# Substitutions in a minibinder against the MGS-like domain of PurH

The target is the MGS-like domain of PurH, a bifunctional purine biosynthesis protein, from Dictyostelium discoideum.

Target sequence: MQALLSVYNKSGIVEFSKILSSKGFNLISTGGTAKSLVDNGLKVQQVSDVTEYPEMLDGRVKTLHPKIHGGLLARPELAHHQADLNKYNIKPISIVVVNLYPFVETVSKESTTLEEAIENIDIGGHTLIRASSKNFQNVLIIV

The site combines helices, strands and loops, with hydrophobic side chains bordered by charged ones. The binder is a 70-residue minibinder that meets it mainly with two helices.

Starting binder sequence: GKKIKYDDIKNDEDLDEFMKQFKENQFKLAEKYFGGDDEDDKKFRKLFKKIFEENFPMLKEYIKFLKKLQ

Computed backbone of the complex, before any changes:
């Protein structure tokens, strides 16, 4: 069982992750989130190890890979989805933890324009939430 | 209950129905993984409920915003 953690606000993430680890979830994470978990004694796999690609373009490309999104979008009840996962060596991701914090803070200002809101979109977080929301029956989404 | 998918959201009424089904399914998943009687399961469910309910209105606005980008 796989859990993907990519958070800006790290409050409570260690407590969540300890419970996930104790229940047998393999933790996958990026950058500062991964460092925080490792510093607190948790075993964590880097997203870059799963994708076999480093973070690129100032972190704008971290989780945009079929091994991540295939894991989020797979419907395990469908035999042909299971066949695709096996064929491409993709493991399902059952839990995703991402923050909305930068976006929420930005759009809470009454003067925020659409262009300002767009500039504060975390592309990685956006695509993770969008993918998980498409598959909300199979993916636990913690924001 | 399972009539509105993410891609079917076209207006505020669709969004409301999607968010209702989303919430129901998310609590079902939390129970599936952490529905036991041990201390870790109880702690997780309490923490999940608190975080989910605190952030649910903002998640709804976030999904509404994402639909605008399409």
């Amino acid at each position: 069982m796989q859990a993907l953690l990519s958070v800006y606000n790290k409050s409570g993430i260690v407590e969540f992750s300890k419970i996930l680890s104790s229940k047998g979830f393999n933790l996958i994470s990026t950058g500062g989130t991964a460092k925080s978990l490792v510093d607190n004694g948790l075993k964590v796999q880097q997203v870059s190890d799963v994708t076999e690609y480093p973070e690129m373009l100032d972190g704008r490309v971290k989780t945009l890979h079929p091994k991540i999104h295939g894991g989020l979008l797979a419907r395990p009840e469908l035999a042909h989805h299971q066949a695709d996962l096996n064929k491409y060596n993709i493991k399902p991701i059952s839990i995703v933890v991402v923050n909305l914090y930068p976006f929420v803070e930005t759009v809470s200002k009454e003067s925020t324009t659409l262009e300002e809101a767009i500039e504060n979109i975390d592309i990685g977080g956006h695509t993770l939430i969008r993918a998980s929301s498409k598959n909300f029956q199979n993916v636990l989404i913690i924001v | 209950g399972k009539k509105i998918k993410y891609d079917d959201i076209k207006n505020d009424e669709d969004l409301d129905e999607f968010m209702k089904q989303f919430k129901e399914n998310q609590f079902k998943l939390a129970e599936k993984y952490f529905g036991g009687d041990d201390e870790d399961d109880k702690k997780f469910r309490k923490l999940f409920k608190k975080i989910f309910e605190e952030n649910f209105p903002m998640l709804k606005e976030y999904i509404k915003f994402l639909k605008k980008l399409q």

All structures and binding effects here come from computation rather than experiment. Each mutant carries two substitutions in the binder and is compared with the reference, the best design so far, beginning with the starting sequence.

## N25E and F65Y

Binder N25 touches target F136 and Q137, while F65 lies against target F103, L114, A117 and I121. Would N25E with F65Y be a gain or a loss for binding?

Neither one, by prediction. E25 keeps the same neighbors, whereas Y65 makes no lasting contact. That patch may contribute little, though the substitutions could also offset each other.

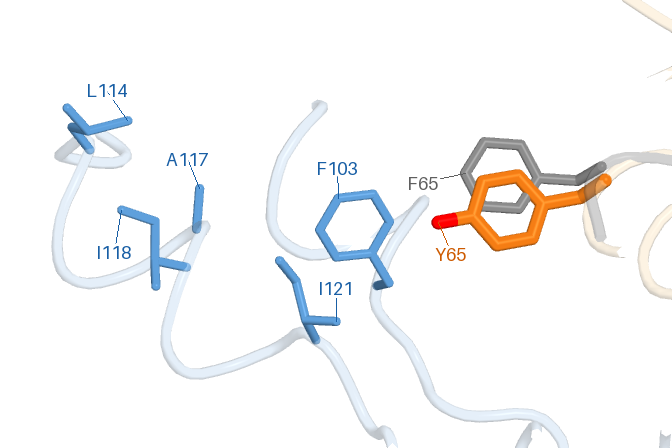
F65Y near target F103, L114, A117 and I121, with the old side chain gray, the new one orange and target residues blue. Here and below, any dashes link polar atoms that lie close in one sampled model; only those that persist from model to model count as bonds in the text.

## L29V and Y33Q

Binder L29 covers target Q137 through L140. Y33 meets target M1 and F25 and hydrogen-bonds to S94. Do L29V and Y33Q rate as positive, negative or null for predicted affinity?

Negative, most likely. V29 reaches only L140, and Q33 merely grazes the target. Both smaller side chains probably leave surface uncovered.

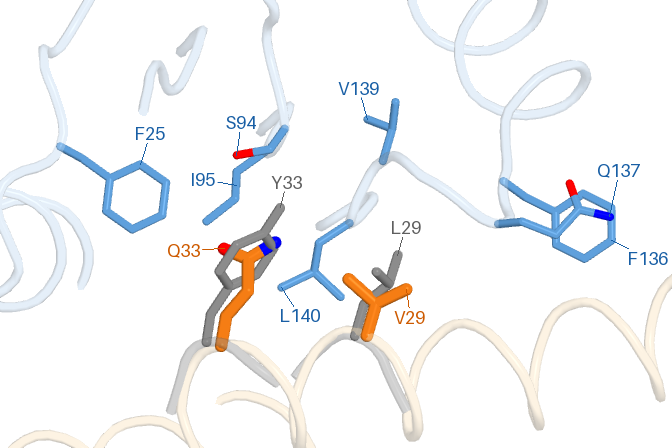
L29V and Y33Q near target F25, S94, I95 and L140.

## I51D and L59F

Binder I51 touches target F16, and L59 touches target L100 and V143. Should I51D with L59F be considered a gain-of-binding variant?

Yes, it is predicted to gain binding and becomes the reference. D51 forms a salt bridge with target K10, while F59 reaches I129, I141 and V143. The charge pairing, the fuller hydrophobic packing or both could be responsible.

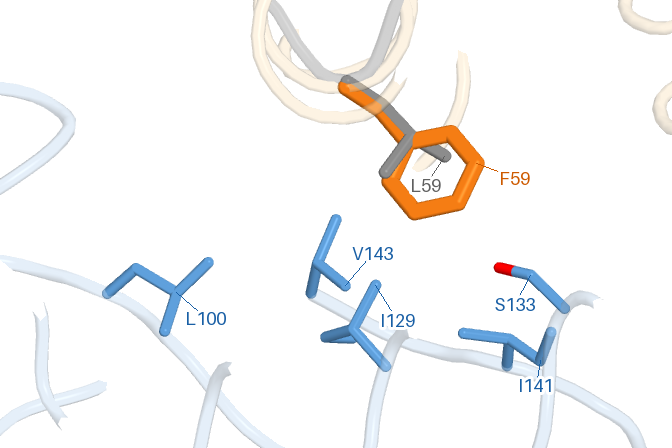
L59F near target L100, I129, I141 and V143.

## L29Y and L69F

Binder L29 rests against target N138, V139 and L140, and L69 against target I118. Would L29Y with L69F be expected to raise or lower binding?

Lower it, most likely. Y29 adds hydrogen bonds to the backbone of target S94 and N138, and F69 meets L114 instead of I118. Binder Y33 loses its packing with S94, so the larger Y29 may be crowding its neighbor.

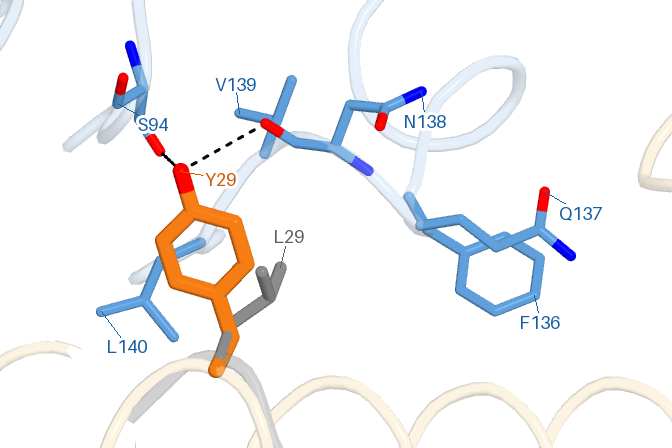
L29Y near target S94, N138, V139 and L140.

## Q26N and L47Q

Binder Q26 hydrogen-bonds to the backbone of target F136, V139 and I141, and L47 touches target E15. Do Q26N and L47Q help or hurt?

They hurt predicted binding badly. N26 retains only the bond to I141, and Q47 loses contact. Asparagine, one carbon shorter, probably cannot span the same backbone groups. Elsewhere, binder D38 and D40 lose their links to target K23 and S22.

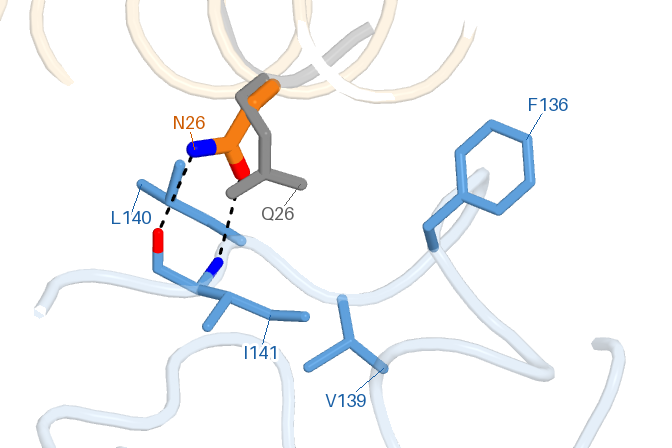
Q26N near target F136, V139, L140 and I141.

## L47A and M58K

Binder L47 contacts target E15, and M58 contacts target V104. Would L47A with M58K be a gain or a loss?

A predicted loss. A47 no longer reaches the target, and K58 only brushes L100. Lost nonpolar packing at either position is a plausible cause, and the links to target K23 and S22 from binder D38 and D40 again disappear.

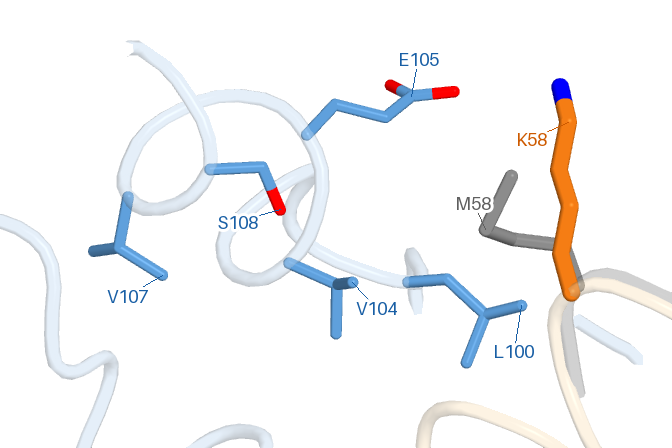
M58K near target L100, V104 and V107.

## L29M and F59V

Binder L29 lies along target N138 to L140, while F59 sits against target I129, I141 and V143. Is the expected effect of L29M with F59V positive, negative or null?

Negative, most likely. M29 keeps leucine's partners and adds Q137, but V59 touches only V143. Underfilling the hydrophobic space at position 59 seems the likelier cause, although neither substitution is tested alone.

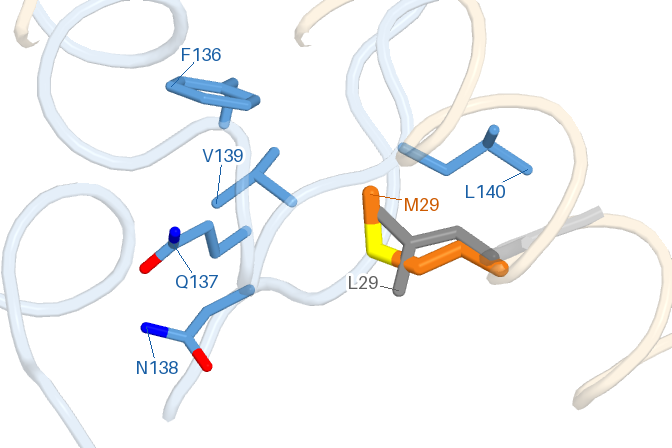
L29M near target Q137, N138, V139 and L140.

## F22Y and N55I

Binder F22 meets target F136 and I141, and N55 hydrogen-bonds to the backbone of target V143. Is F22Y with N55I a gain-of-binding variant?

No, its predicted binding falls sharply. Y22 keeps the same partners but brings a hydroxyl into hydrophobic surroundings. I55 touches V143, yet its side chain cannot hydrogen-bond. Either change may leave a polar group unsatisfied.

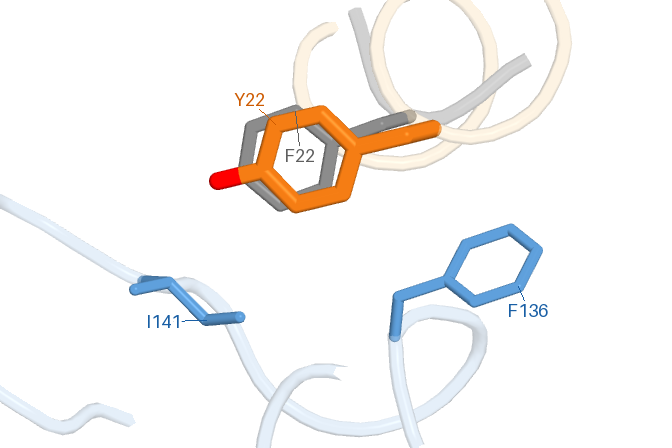
F22Y near target F136 and I141.

## K43D and L66Y

Binder K43 touches target I19 and forms a salt bridge with E15. L66 contacts target H126 and R130. Would K43D with L66Y be expected to raise or lower binding?

Lower it, most likely. Y66 keeps its neighbors and adds a hydrogen bond to the H126 backbone, but D43 loses contact altogether. Removing the salt bridge and placing an acid near E15 probably outweighs any benefit.

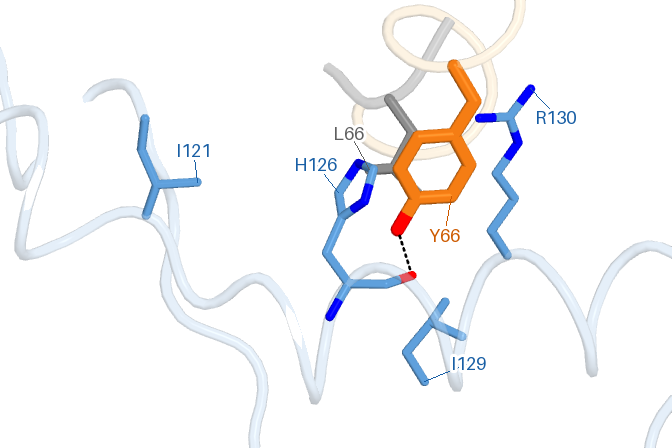
L66Y near target H126 and R130.

## Y6H and N55V

Binder Y6 lies against target R130, S133 and K134, while N55 bonds to the target backbone at V143. Do Y6H and N55V help or hurt?

They hurt considerably in the prediction. H6 misses R130, and V55 scarcely reaches V143. This large loss and the one with N55I both remove the same hydrogen bond, suggesting that it matters, though each has an accompanying substitution.

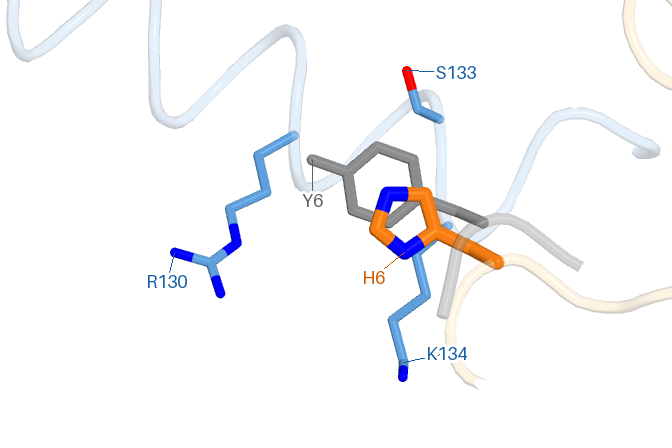
Y6H near target R130, S133 and K134.

## F22A and L29H

Binder F22 contacts target F136 and I141, and L29 covers target N138 to L140. Would F22A with L29H be a gain or a loss?

A large predicted loss. A22 makes only glancing contact with F136. H29 hydrogen-bonds to the backbone of F136 and Q137, but this probably cannot make up for the missing aromatic ring, and the more polar side chain may carry its own cost.

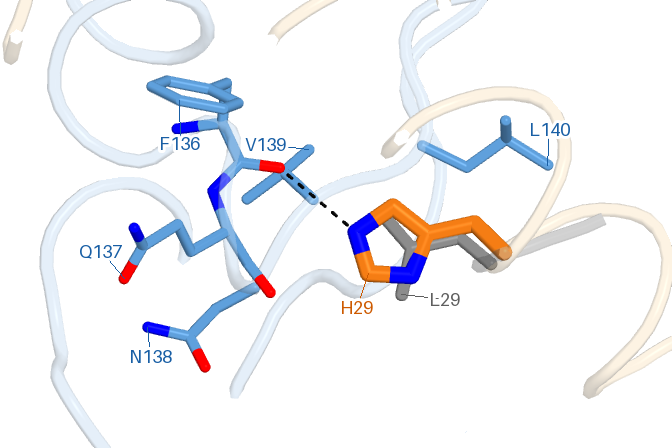
L29H near target F136, Q137, N138 and L140.

## D51F and F59L

Binder D51 pairs with target K10, and F59 touches target I129, I141 and V143. How do D51F and F59L rate for predicted affinity: positive, negative or null?

Negative, most likely. F51 trades the salt bridge for contact with F16, and L59 returns to L100 and V143. This supports the earlier gain at these positions without showing which one matters more.

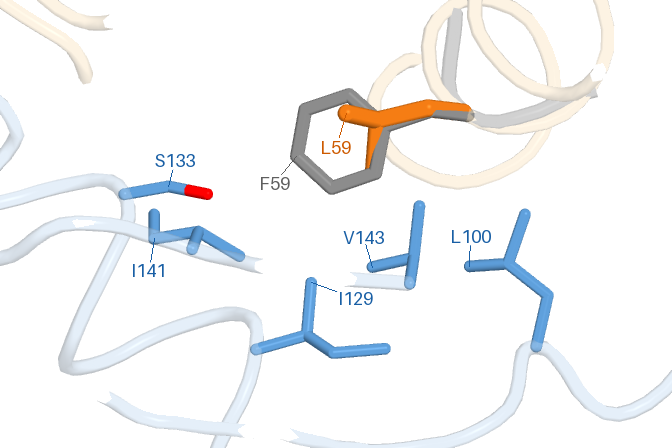
F59L near target L100, I129, I141 and V143.

## K43L and Y62I

Binder K43 engages target E15 and I19, while Y62 meets target L100, F103 and I129. Should K43L with Y62I count as a gain-of-binding variant?

No, it is predicted to lose binding. L43 keeps only I19, I62 misses F103, and binder F65 loses contacts nearby. As with K43D, the missing salt bridge may contribute, as may the loss of the ring at position 62.

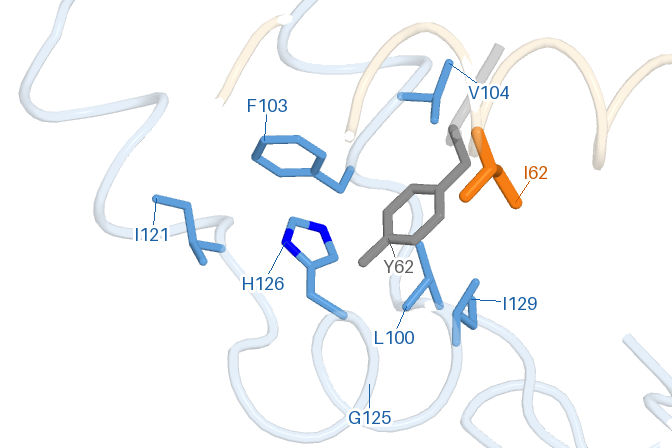
Y62I near target L100, F103 and I129.

## K5M and N25E

Binder K5 has no persistent partner on the target, and N25 touches target F136 and Q137. Would K5M with N25E be expected to raise or lower binding?

Raise it, most likely, and this mutant becomes the reference. M5 adds nonpolar contact with F136, while E25 keeps asparagine's neighbors. N25E brought no net gain alongside F65Y, so M5 is the more plausible source, though it is not isolated.

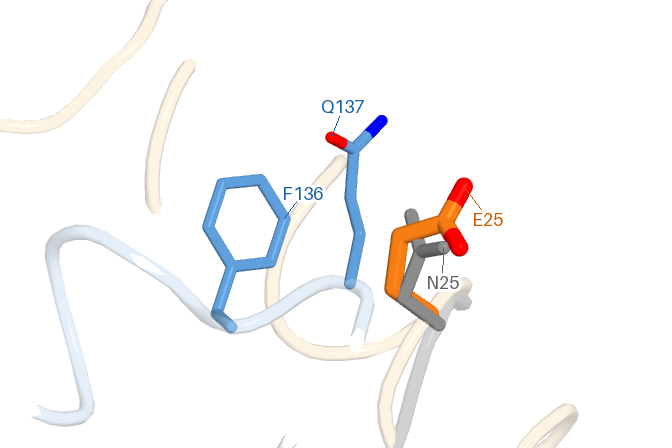
N25E near target F136 and Q137.

## F34Y and F65L

Binder F34 nestles among target I19, L20, K23, F25 and I95, and F65 touches target F103 and I121. Do F34Y and F65L help or hurt?

They are predicted to hurt. L65 keeps both partners, whereas Y34 loses I95, and binder L47 and D51 slip away from target F16. The added hydroxyl may fit poorly in this largely hydrophobic pocket.

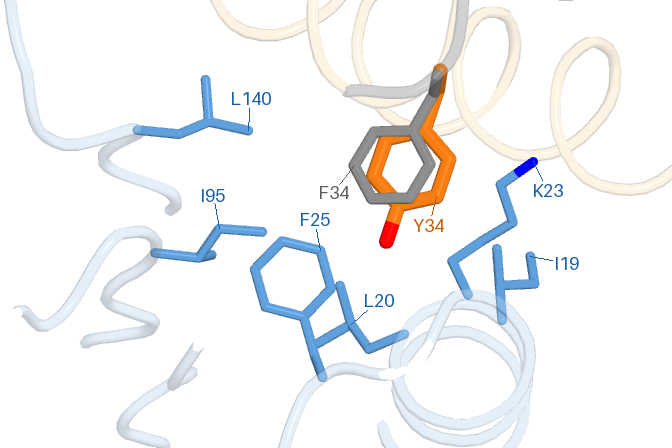
F34Y near target I19, L20, K23, F25 and I95.

## Q21I and A30V

Binder Q21 contacts target F136, while A30 only just reaches target L140. Would Q21I with A30V be a gain or a loss?

A predicted gain, and the mutant becomes the reference. I21 offers F136 a nonpolar side chain, and V30 settles against L140. Both plausibly improve hydrophobic packing. Binder Y33 also regains its hydrogen bond to target S94.

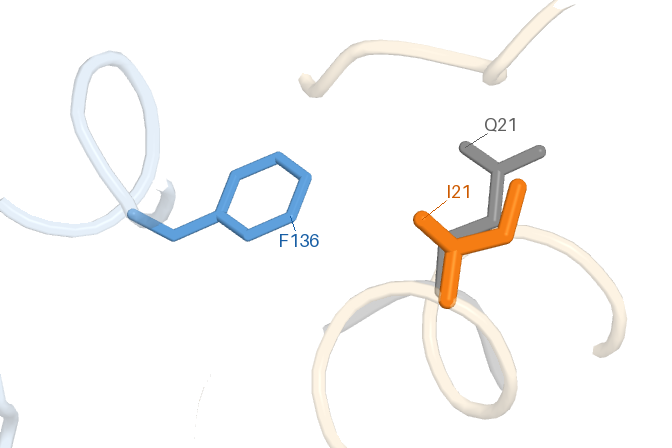
Q21I beside target F136.

## V30R and F34Q

Binder V30 touches target L140, and F34 sits among target L20, K23, F25 and I95. Is the expected effect of V30R with F34Q positive, negative or null?

Strongly negative, most likely. R30 and Q34 make only faint contacts, and binder Y33 loses its bond to target S94. Charged and polar groups appear to be poor replacements on this hydrophobic surface.

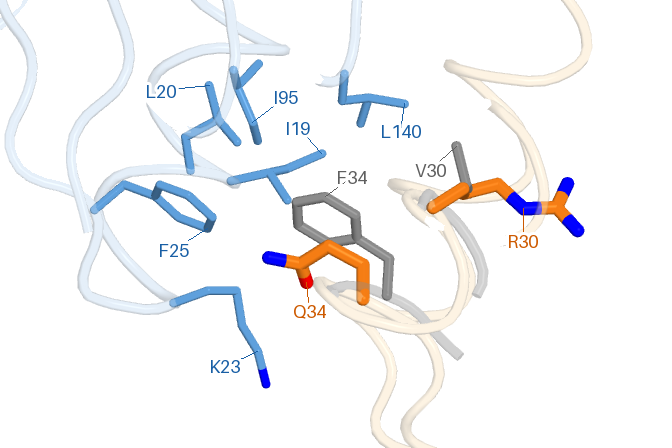
V30R and F34Q near target L20, K23, F25, I95 and L140.

## M58H and F65L

Binder M58 rests against target V104, and F65 against target F103 and I121. Is M58H with F65L a gain-of-binding variant?

No, predicted binding is about the same, and the reference stays. H58 still touches V104, while L65 keeps its partners and adds A117. The apparent tolerance for F65L points toward F34Y as the cause of their earlier joint loss.

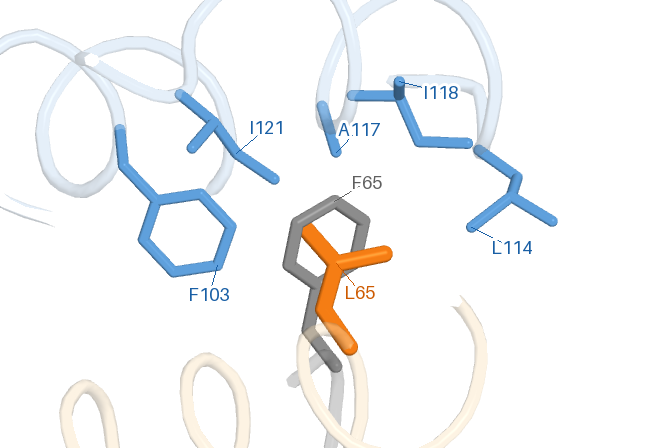
F65L near target F103, A117 and I121.

## The overall best design

The best design carries K5M, Q21I, N25E, A30V, I51D and L59F. It is predicted to bind far better than the start, with a confidently modelled interface.

Final binder sequence: GKKIMYDDIKNDEDLDEFMKIFKEEQFKLVEKYFGGDDEDDKKFRKLFKKDFEENFPMFKEYIKFLKKLQ

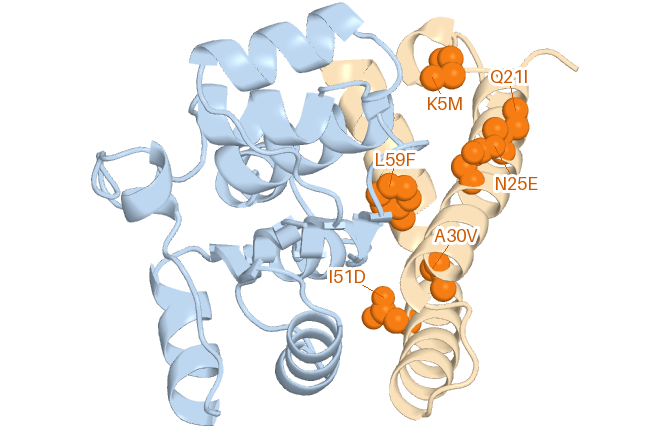
The whole final complex, with the target pale blue, the binder pale orange and side chains that differ from the start as orange spheres.

## What does this target want from a binder?

Because substitutions come in pairs, preferences at single positions are inferences. The predictions favor nonpolar cover for target F136 and L140, supplied by binder M5, I21, F22, L29 and V30. They also favor phenylalanine at binder position 34, near target L20, F25 and I95, and at 59, near target I129 and V143, along with tyrosines at 6, 33 and 62. Binder F44 and F48 add hydrophobic contact but are never varied.

The favored polar residues have specific partners. Binder Q26 bonds to the target backbone at F136, V139 and I141, and N55 does so at V143. Binder K43 and D51 complement target E15 and K10. Binder positions 25 and 65 look more permissive, and 58 appears to accept histidine.

The predictions argue against shortening Q26, making N55 hydrophobic, removing the positive charge at 43, trimming L47 or making it polar, and putting small or polar side chains in place of F22 or F34. An extra hydrogen bond is no assurance of a gain either: the mutants that add one through Y29, H29 or Y66 all lose predicted binding.